Student: What are we starting from, and how does it sit?
The target, a SiaC family regulatory phosphoprotein domain-containing protein from unclassified Bacteroidota: MNAQIIEPTIQTPYICFDPHNNKFEISGKSLPEDADEFYKPLIKWLENYKKNPNKETNFNIKLDYYNTSSARYINTIIKVLANLSLTHKVKIFWYYREIDEDMQLMGEGYSESTGVDFELVEI
The starting nanobody: QVQLQESGGGLVQPGGSLRLSCAASGDISSILIEGWYRQSPGKQRELVATILIFLGPGHVYSVKGRFTISRENAKNAWYLQMNSLKPEDTGVYYCHARIGILHSSWGQGTQVTVSS

Predicted structure:
Amino acid sequence: MNAQIIEPTIQTPYICFDPHNNKFEISGKSLPEDADEFYKPLIKWLENYKKNPNKETNFNIKLDYYNTSSARYINTIIKVLANLSLTHKVKIFWYYREIDEDMQLMGEGYSESTGVDFELVEI
Amino acid sequence: QVQLQESGGGLVQPGGSLRLSCAASGDISSILIEGWYRQSPGKQRELVATILIFLGPGHVYSVKGRFTISRENAKNAWYLQMNSLKPEDTGVYYCHARIGILHSSWGQGTQVTVSS
């Protein structure tokens, strides 16, 4: 399965979905002009990855901030990973800065609502 | 831009109740988190209760079981119901909103005083 790598822009995050190197990351800022166009291919990639996944998936989410339209897709990505976690080991690393209590609350909310193994990482 | 205005504060006896209201105006479609914070004399501001809007309905959290946060979608308002109030609950209560870009909006605060 080919890796999905997207370089960051001012409005869109860095994406690295690379099963061969066991690297899974979304990082930076998510303010895309068209969130559907940016995220739908990534969701499709992850759904296909679930058909023959790695034994363990460590997924890093390090977002400085994101808007409401991105939040819908972040929700969807986490739900896809929660579904994968029923059959394979999945751990989500949710990064937040110490001064950003709201981002910490978002990670705590996702952890509680999905039951996926989350590690909240203060940076 | 989101503007927040609190109301419902006041003087209450121990064991009493108050209902705080936060009215939001402006670009409220961008709100991801709604909440209430308080600041007691000589202490830092602390979270009291929050609604995690970005997760959909029913995702609420309150630090104290005596306090309940709720939302009225039609009025773009959220509320803090405070029951069985104690003197240590005295302080300034602020409503709070996290807006999808790096901004938080805060109300000016409403005084709650619990005294016999």

Tutor: Every structure and binding change here is a computational prediction, not an observation. Numbering is sequential along each chain. In the binder's CDR1, L32 and I33 meet target M106. In CDR2, F54 and L55 lie against target Y110, and F54's backbone hydrogen-bonds to target N75. In CDR3, H96 and S104 hydrogen-bond to target D102, while R98 forms salt bridges with target D100 and D102.

Student: Each step mutates the incumbent, the best binder so far. What does H to Y at position 96 do to binding?

Tutor: It weakens predicted binding. H96 hydrogen-bonds to target D102, and the bulkier tyrosine may not fit there, but the variant cannot be placed reliably enough to tell.

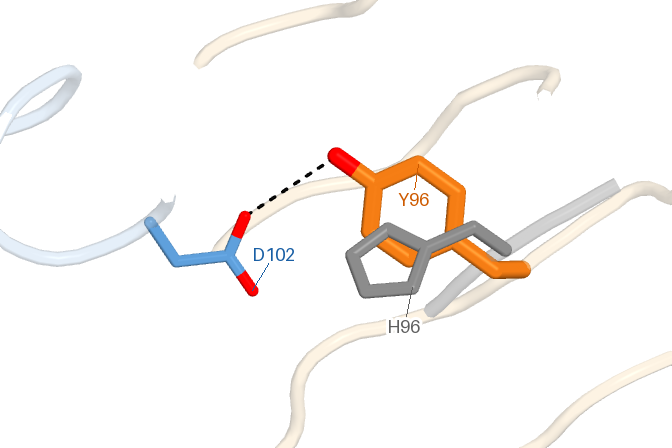
H96Y beside target D102, with the old side chain gray, the new one orange and target residues blue. Dashes in these pictures mark polar contacts in a single prediction; the text follows the consensus of the predictions, so the two can differ.

Student: Does L to F at position 32 at least match the incumbent?

Tutor: No, it is predicted to fall short. The ring keeps leucine's contacts with target T68 and M106 and adds Y66, N67 and A71, but binder S104 loses its hydrogen bond to target D102. Touching more residues need not mean fitting better.

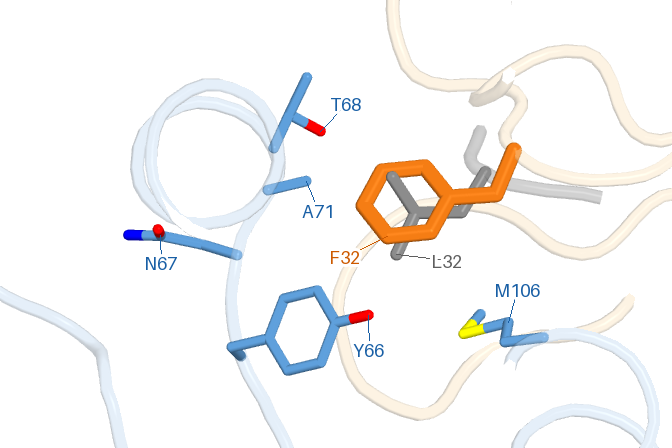
L32F with target Y66, N67, T68, A71 and M106.

Student: True or false: L to V at 32, I to V at 33 and L to F at 52 would together cost binding.

Tutor: True, the computed loss is large, and no dependable pose emerges. The valines may underfill the space around target M106, or phenylalanine may crowd target L105 and G109, which L52 only grazes.

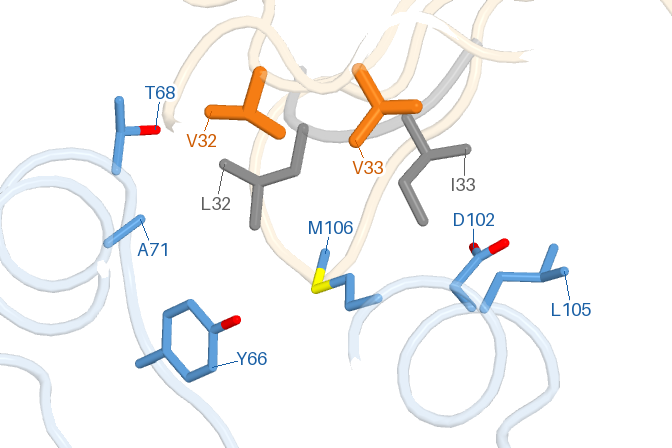
L32V and I33V near target T68, D102 and M106.

Student: Are S to G at 29, L to K at 52 and F to L at 54 harmful or helpful?

Tutor: Very harmful, the model suggests, and the placement is uncertain. The set removes a ring from target M106 and Y110 and puts a charge near target L105, but no single mutation can be blamed.

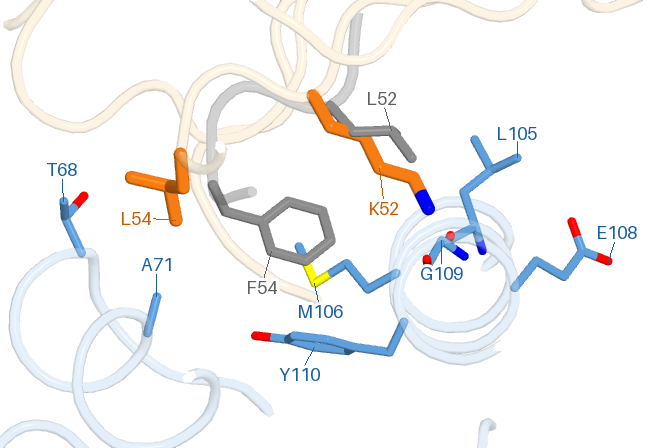
F54L and L52K, laid onto the earlier design's pose, near target L105, M106 and Y110.

Student: What does R to Y at position 98 do?

Tutor: It strengthens predicted binding, making a new incumbent. Both salt bridges to target D100 and D102 disappear, while tyrosine still rests against D102. Perhaps the ring's shape suits this spot, and arginine's charge pairs barely repay the cost of shedding water.

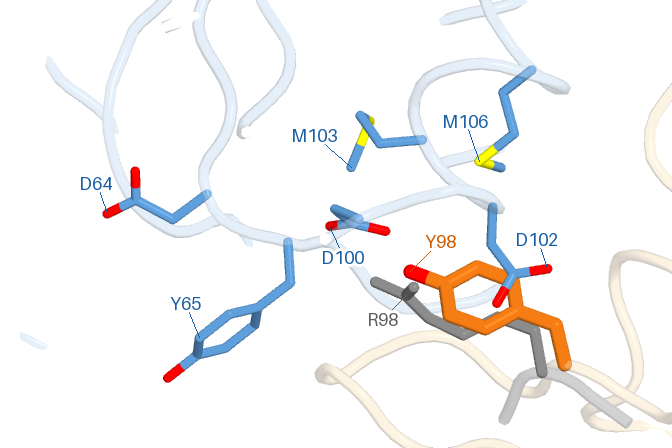
R98Y near target D100, D102 and M106.

Student: I need a binder as good as that one. Do S to G at 29, F to W at 54 and L to F at 102 clear the bar?

Tutor: No, they are predicted to fall far short, with no trustworthy pose. Larger rings might disturb F54's seat on target M106 and Y110 or L102's on target Y65, and glycine might loosen CDR1.

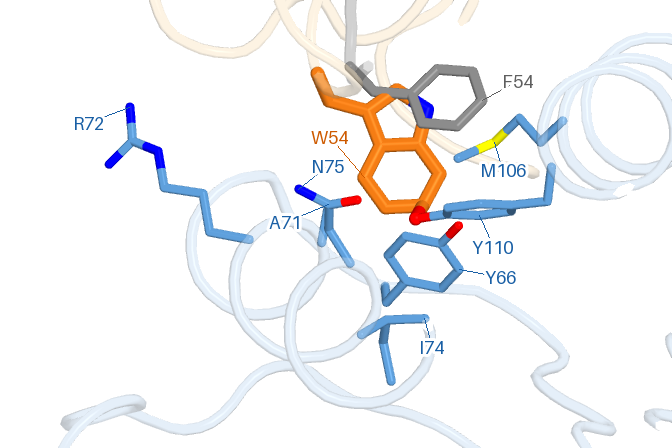
F54W near target N75, M106 and Y110.

Student: True or false: I to Y at position 33 would cost binding.

Tutor: True, much is lost in the prediction. Tyrosine keeps isoleucine's contact with target D102, adds a hydrogen bond to it and reaches target L105. Those gains don't explain the loss; the ring may be too large.

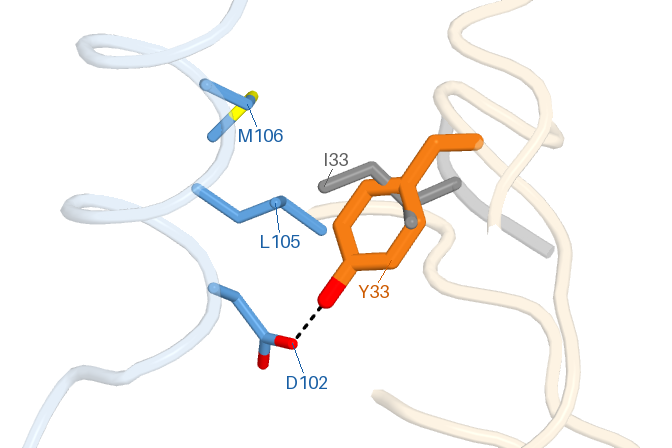
I33Y with target D102, L105 and M106.

Student: Is Y to L at position 98 harmful or helpful?

Tutor: Very harmful, as modelled. Leucine still touches target D102 and adds M106, but binder I33 loses contact with D102. A wholly nonpolar side chain is probably a poor neighbor for this acidic patch.

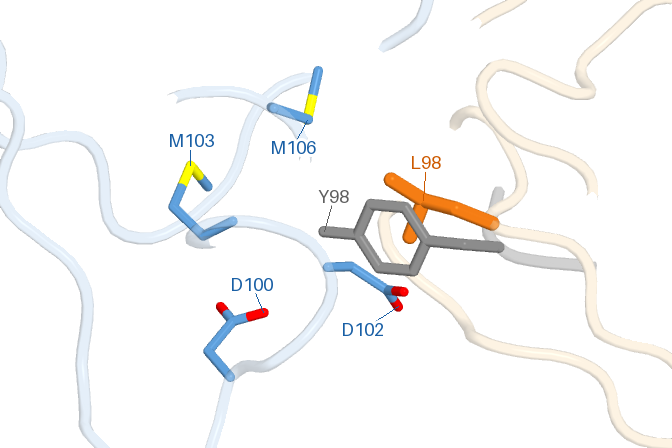
Y98L with target D100, D102, M103 and M106.

Student: What do I to Y at 33, G to S at 100 and S to N at 104 do?

Tutor: They greatly weaken predicted binding and leave the pose unresolved. Binder I33 and S104 both contact target D102 beforehand, while G100 skims target Y66. Tyrosine at 33 is the natural suspect, since it fares badly alone.

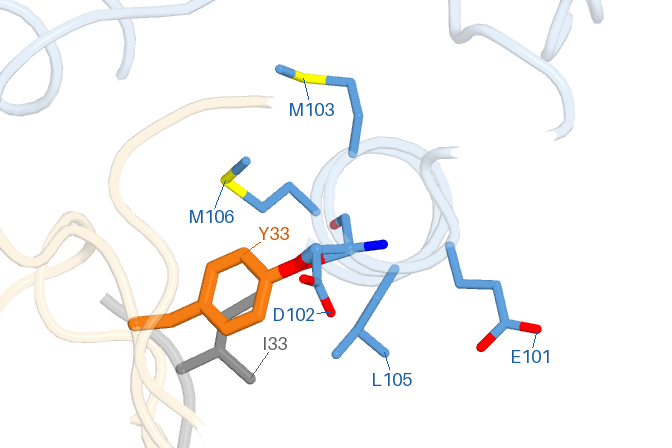
I33Y near target D102, L105 and M106.

Student: Do I to L at 33, G to R at 58 and S to N at 104 clear the incumbent's bar?

Tutor: Yes, the model has them surpass it, and all three carry forward. Leucine adds target L105 to its D102 contact. Where glycine had no steady partner, arginine lies on target G109 and forms a salt bridge with E112. Asparagine gives up serine's hydrogen bond to target D102, and binder S30 and F54 lose backbone bonds to target T68 and N75. The salt bridge plausibly helps, but is not tested alone.

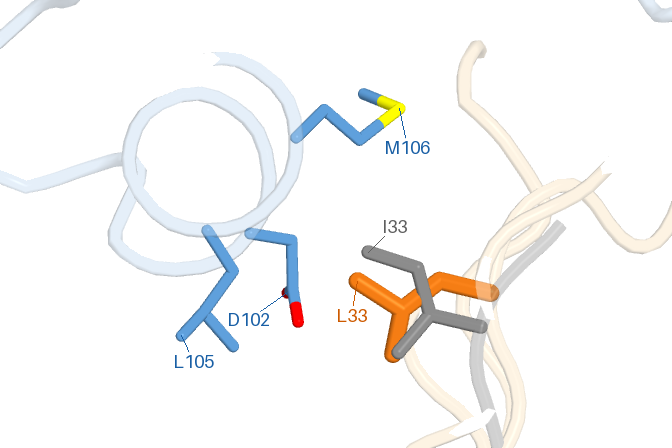
I33L with target D102, L105 and M106.

Student: True or false: R to P at 58, Y to K at 98 and I to W at 101 would cost binding.

Tutor: True, the expected loss is large, with no credible pose. Proline cannot pair with target E112, lysine replaces a tyrosine now hydrogen-bonded to target D100, and tryptophan adds bulk by target Y65. Any could contribute.

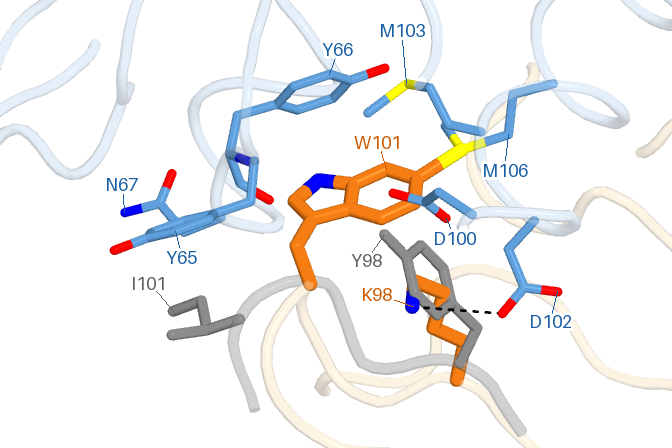
I101W and Y98K near target Y65, D100 and D102.

Student: Is L to I at position 55 harmful or helpful?

Tutor: Helpful, by the prediction, so it joins the incumbent. Both isomers sit on target G109 and Y110. Binder L52 now meets target L105 and binder L102 meets target D100, while binder L32 and Y98 leave target M106. Isoleucine's earlier branching may subtly reseat the loops.

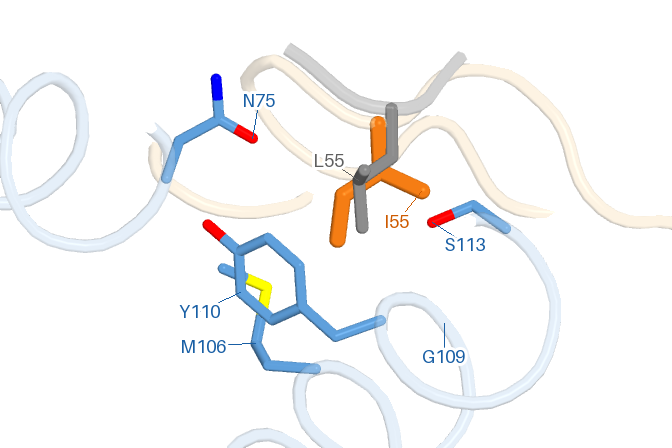
L55I near target G109, Y110 and S113.

Student: What do I to V at 55, R to N at 58 and Y to R at 98 do?

Tutor: They sharply weaken computed binding. Valine keeps target Y110 but loses G109, and asparagine abandons the salt bridges R58 now makes with target E108 and E112. Arginine at 98 regains its bridges to target D100 and D102, which apparently cannot compensate.

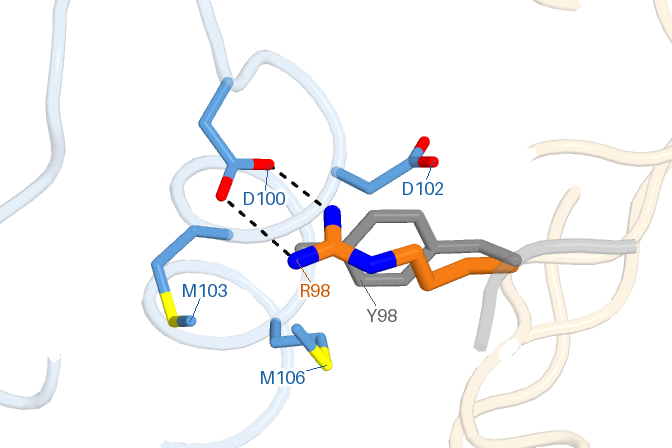
Y98R with target D100, D102, M103 and M106.

Student: Do S to T at 30, I to Y at 55 and L to H at 102 measure up to the incumbent?

Tutor: No, they are predicted to fall far below it. Threonine, like serine, just brushes target T68. Tyrosine leaves target G109, keeps Y110, reaches S113 and T114, and hydrogen-bonds to N75. Histidine loses leucine's contact with target D100, and binder R58 loses its bridge to target E108. The ring may displace CDR2, though the mutations are not separated.

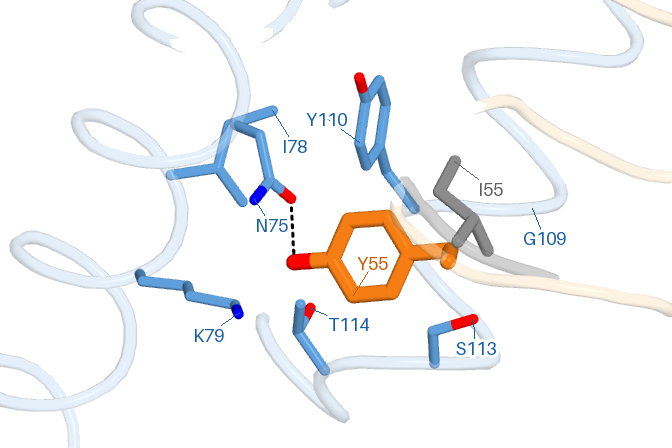
I55Y with target N75, Y110, S113 and T114.

Student: True or false: S to D at 29, L to I at 33 and L to G at 102 would cost binding.

Tutor: False; predicted binding improves, and this becomes the incumbent. Aspartate keeps serine's backbone hydrogen bond to target T68. Isoleucine holds target D102 and trades L105 for M106. Glycine drops the contact with target D100, but binder Y98 now leans on it and binder I101 reaches target I99. Removing a side chain may let CDR3 settle, though the credit belongs to the set.

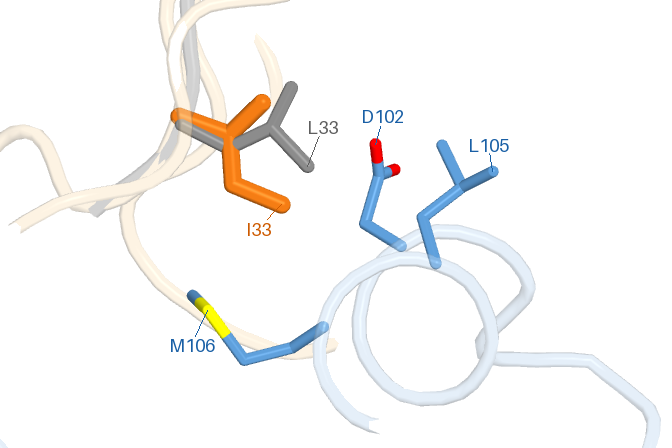
L33I with target D102, L105 and M106.

Student: Is I to V at position 99 harmful or helpful?

Tutor: Neither, as far as the model can tell, so the incumbent stays. Isoleucine only skims target Y65 and Y66, and valine only Y65, so the missing carbon probably contributes little.

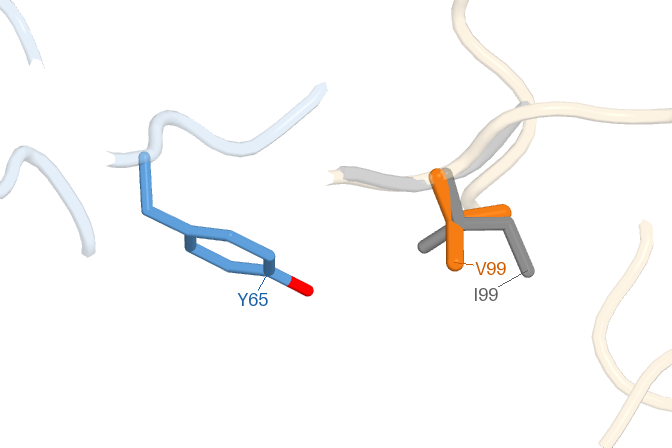
I99V beside target Y65.

Student: What does G to N at position 100 do?

Tutor: Nothing notable; predicted binding holds steady and the incumbent stays. Asparagine rests against target Y65, which glycine hardly reaches, but the added contact brings no clear benefit.

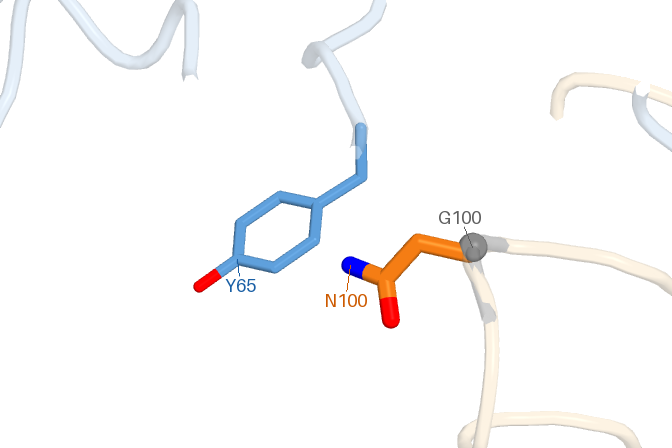
G100N beside target Y65.

Student: Which design comes out best?

Tutor: The one from step 15, with a confidently modelled interface and far better predicted binding than the start. It carries S to D at 29, L to I at 55, G to R at 58, R to Y at 98, L to G at 102 and S to N at 104.
Its sequence: QVQLQESGGGLVQPGGSLRLSCAASGDIDSILIEGWYRQSPGKQRELVATILIFIGPRHVYSVKGRFTISRENAKNAWYLQMNSLKPEDTGVYYCHAYIGIGHNSWGQGTQVTVSS

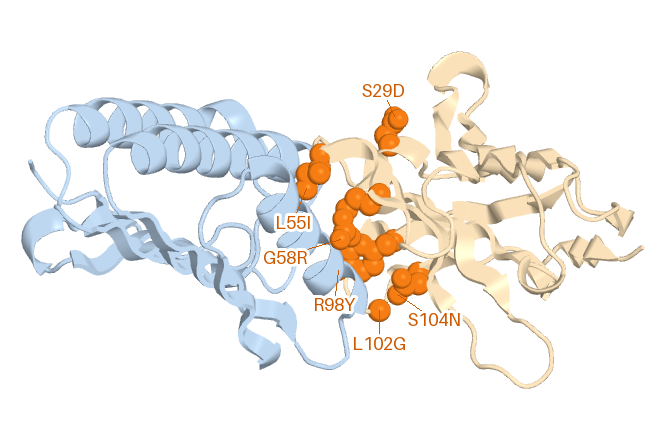
The final complex, target pale blue and binder pale orange, with side chains that differ from the start as orange spheres.

Student: So what does this target want?

Tutor: The predictions favor medium-sized aliphatic side chains on its helical surface: binder L32 at target Y66 and T68, isoleucine or leucine at 33 by target D102, L52 at target M106, and I55 on target G109 and Y110. Binder F54 supplies a ring against target A71, R72 and N75, though it is never changed alone.

The acidic patches seem to differ. At target D100 and D102, the predictions prefer tyrosine at binder 98, offering a ring and a hydroxyl, over arginine or leucine. At target E112, they favor designs with arginine at binder 58. Binder 99 and 100 tolerate the modest changes tried.

They argue against aromatic replacements at binder 32, 33 and 96, and less certainly at 55. Above all, extra contacts do not guarantee better predicted binding, especially when they cost a neighboring residue its own.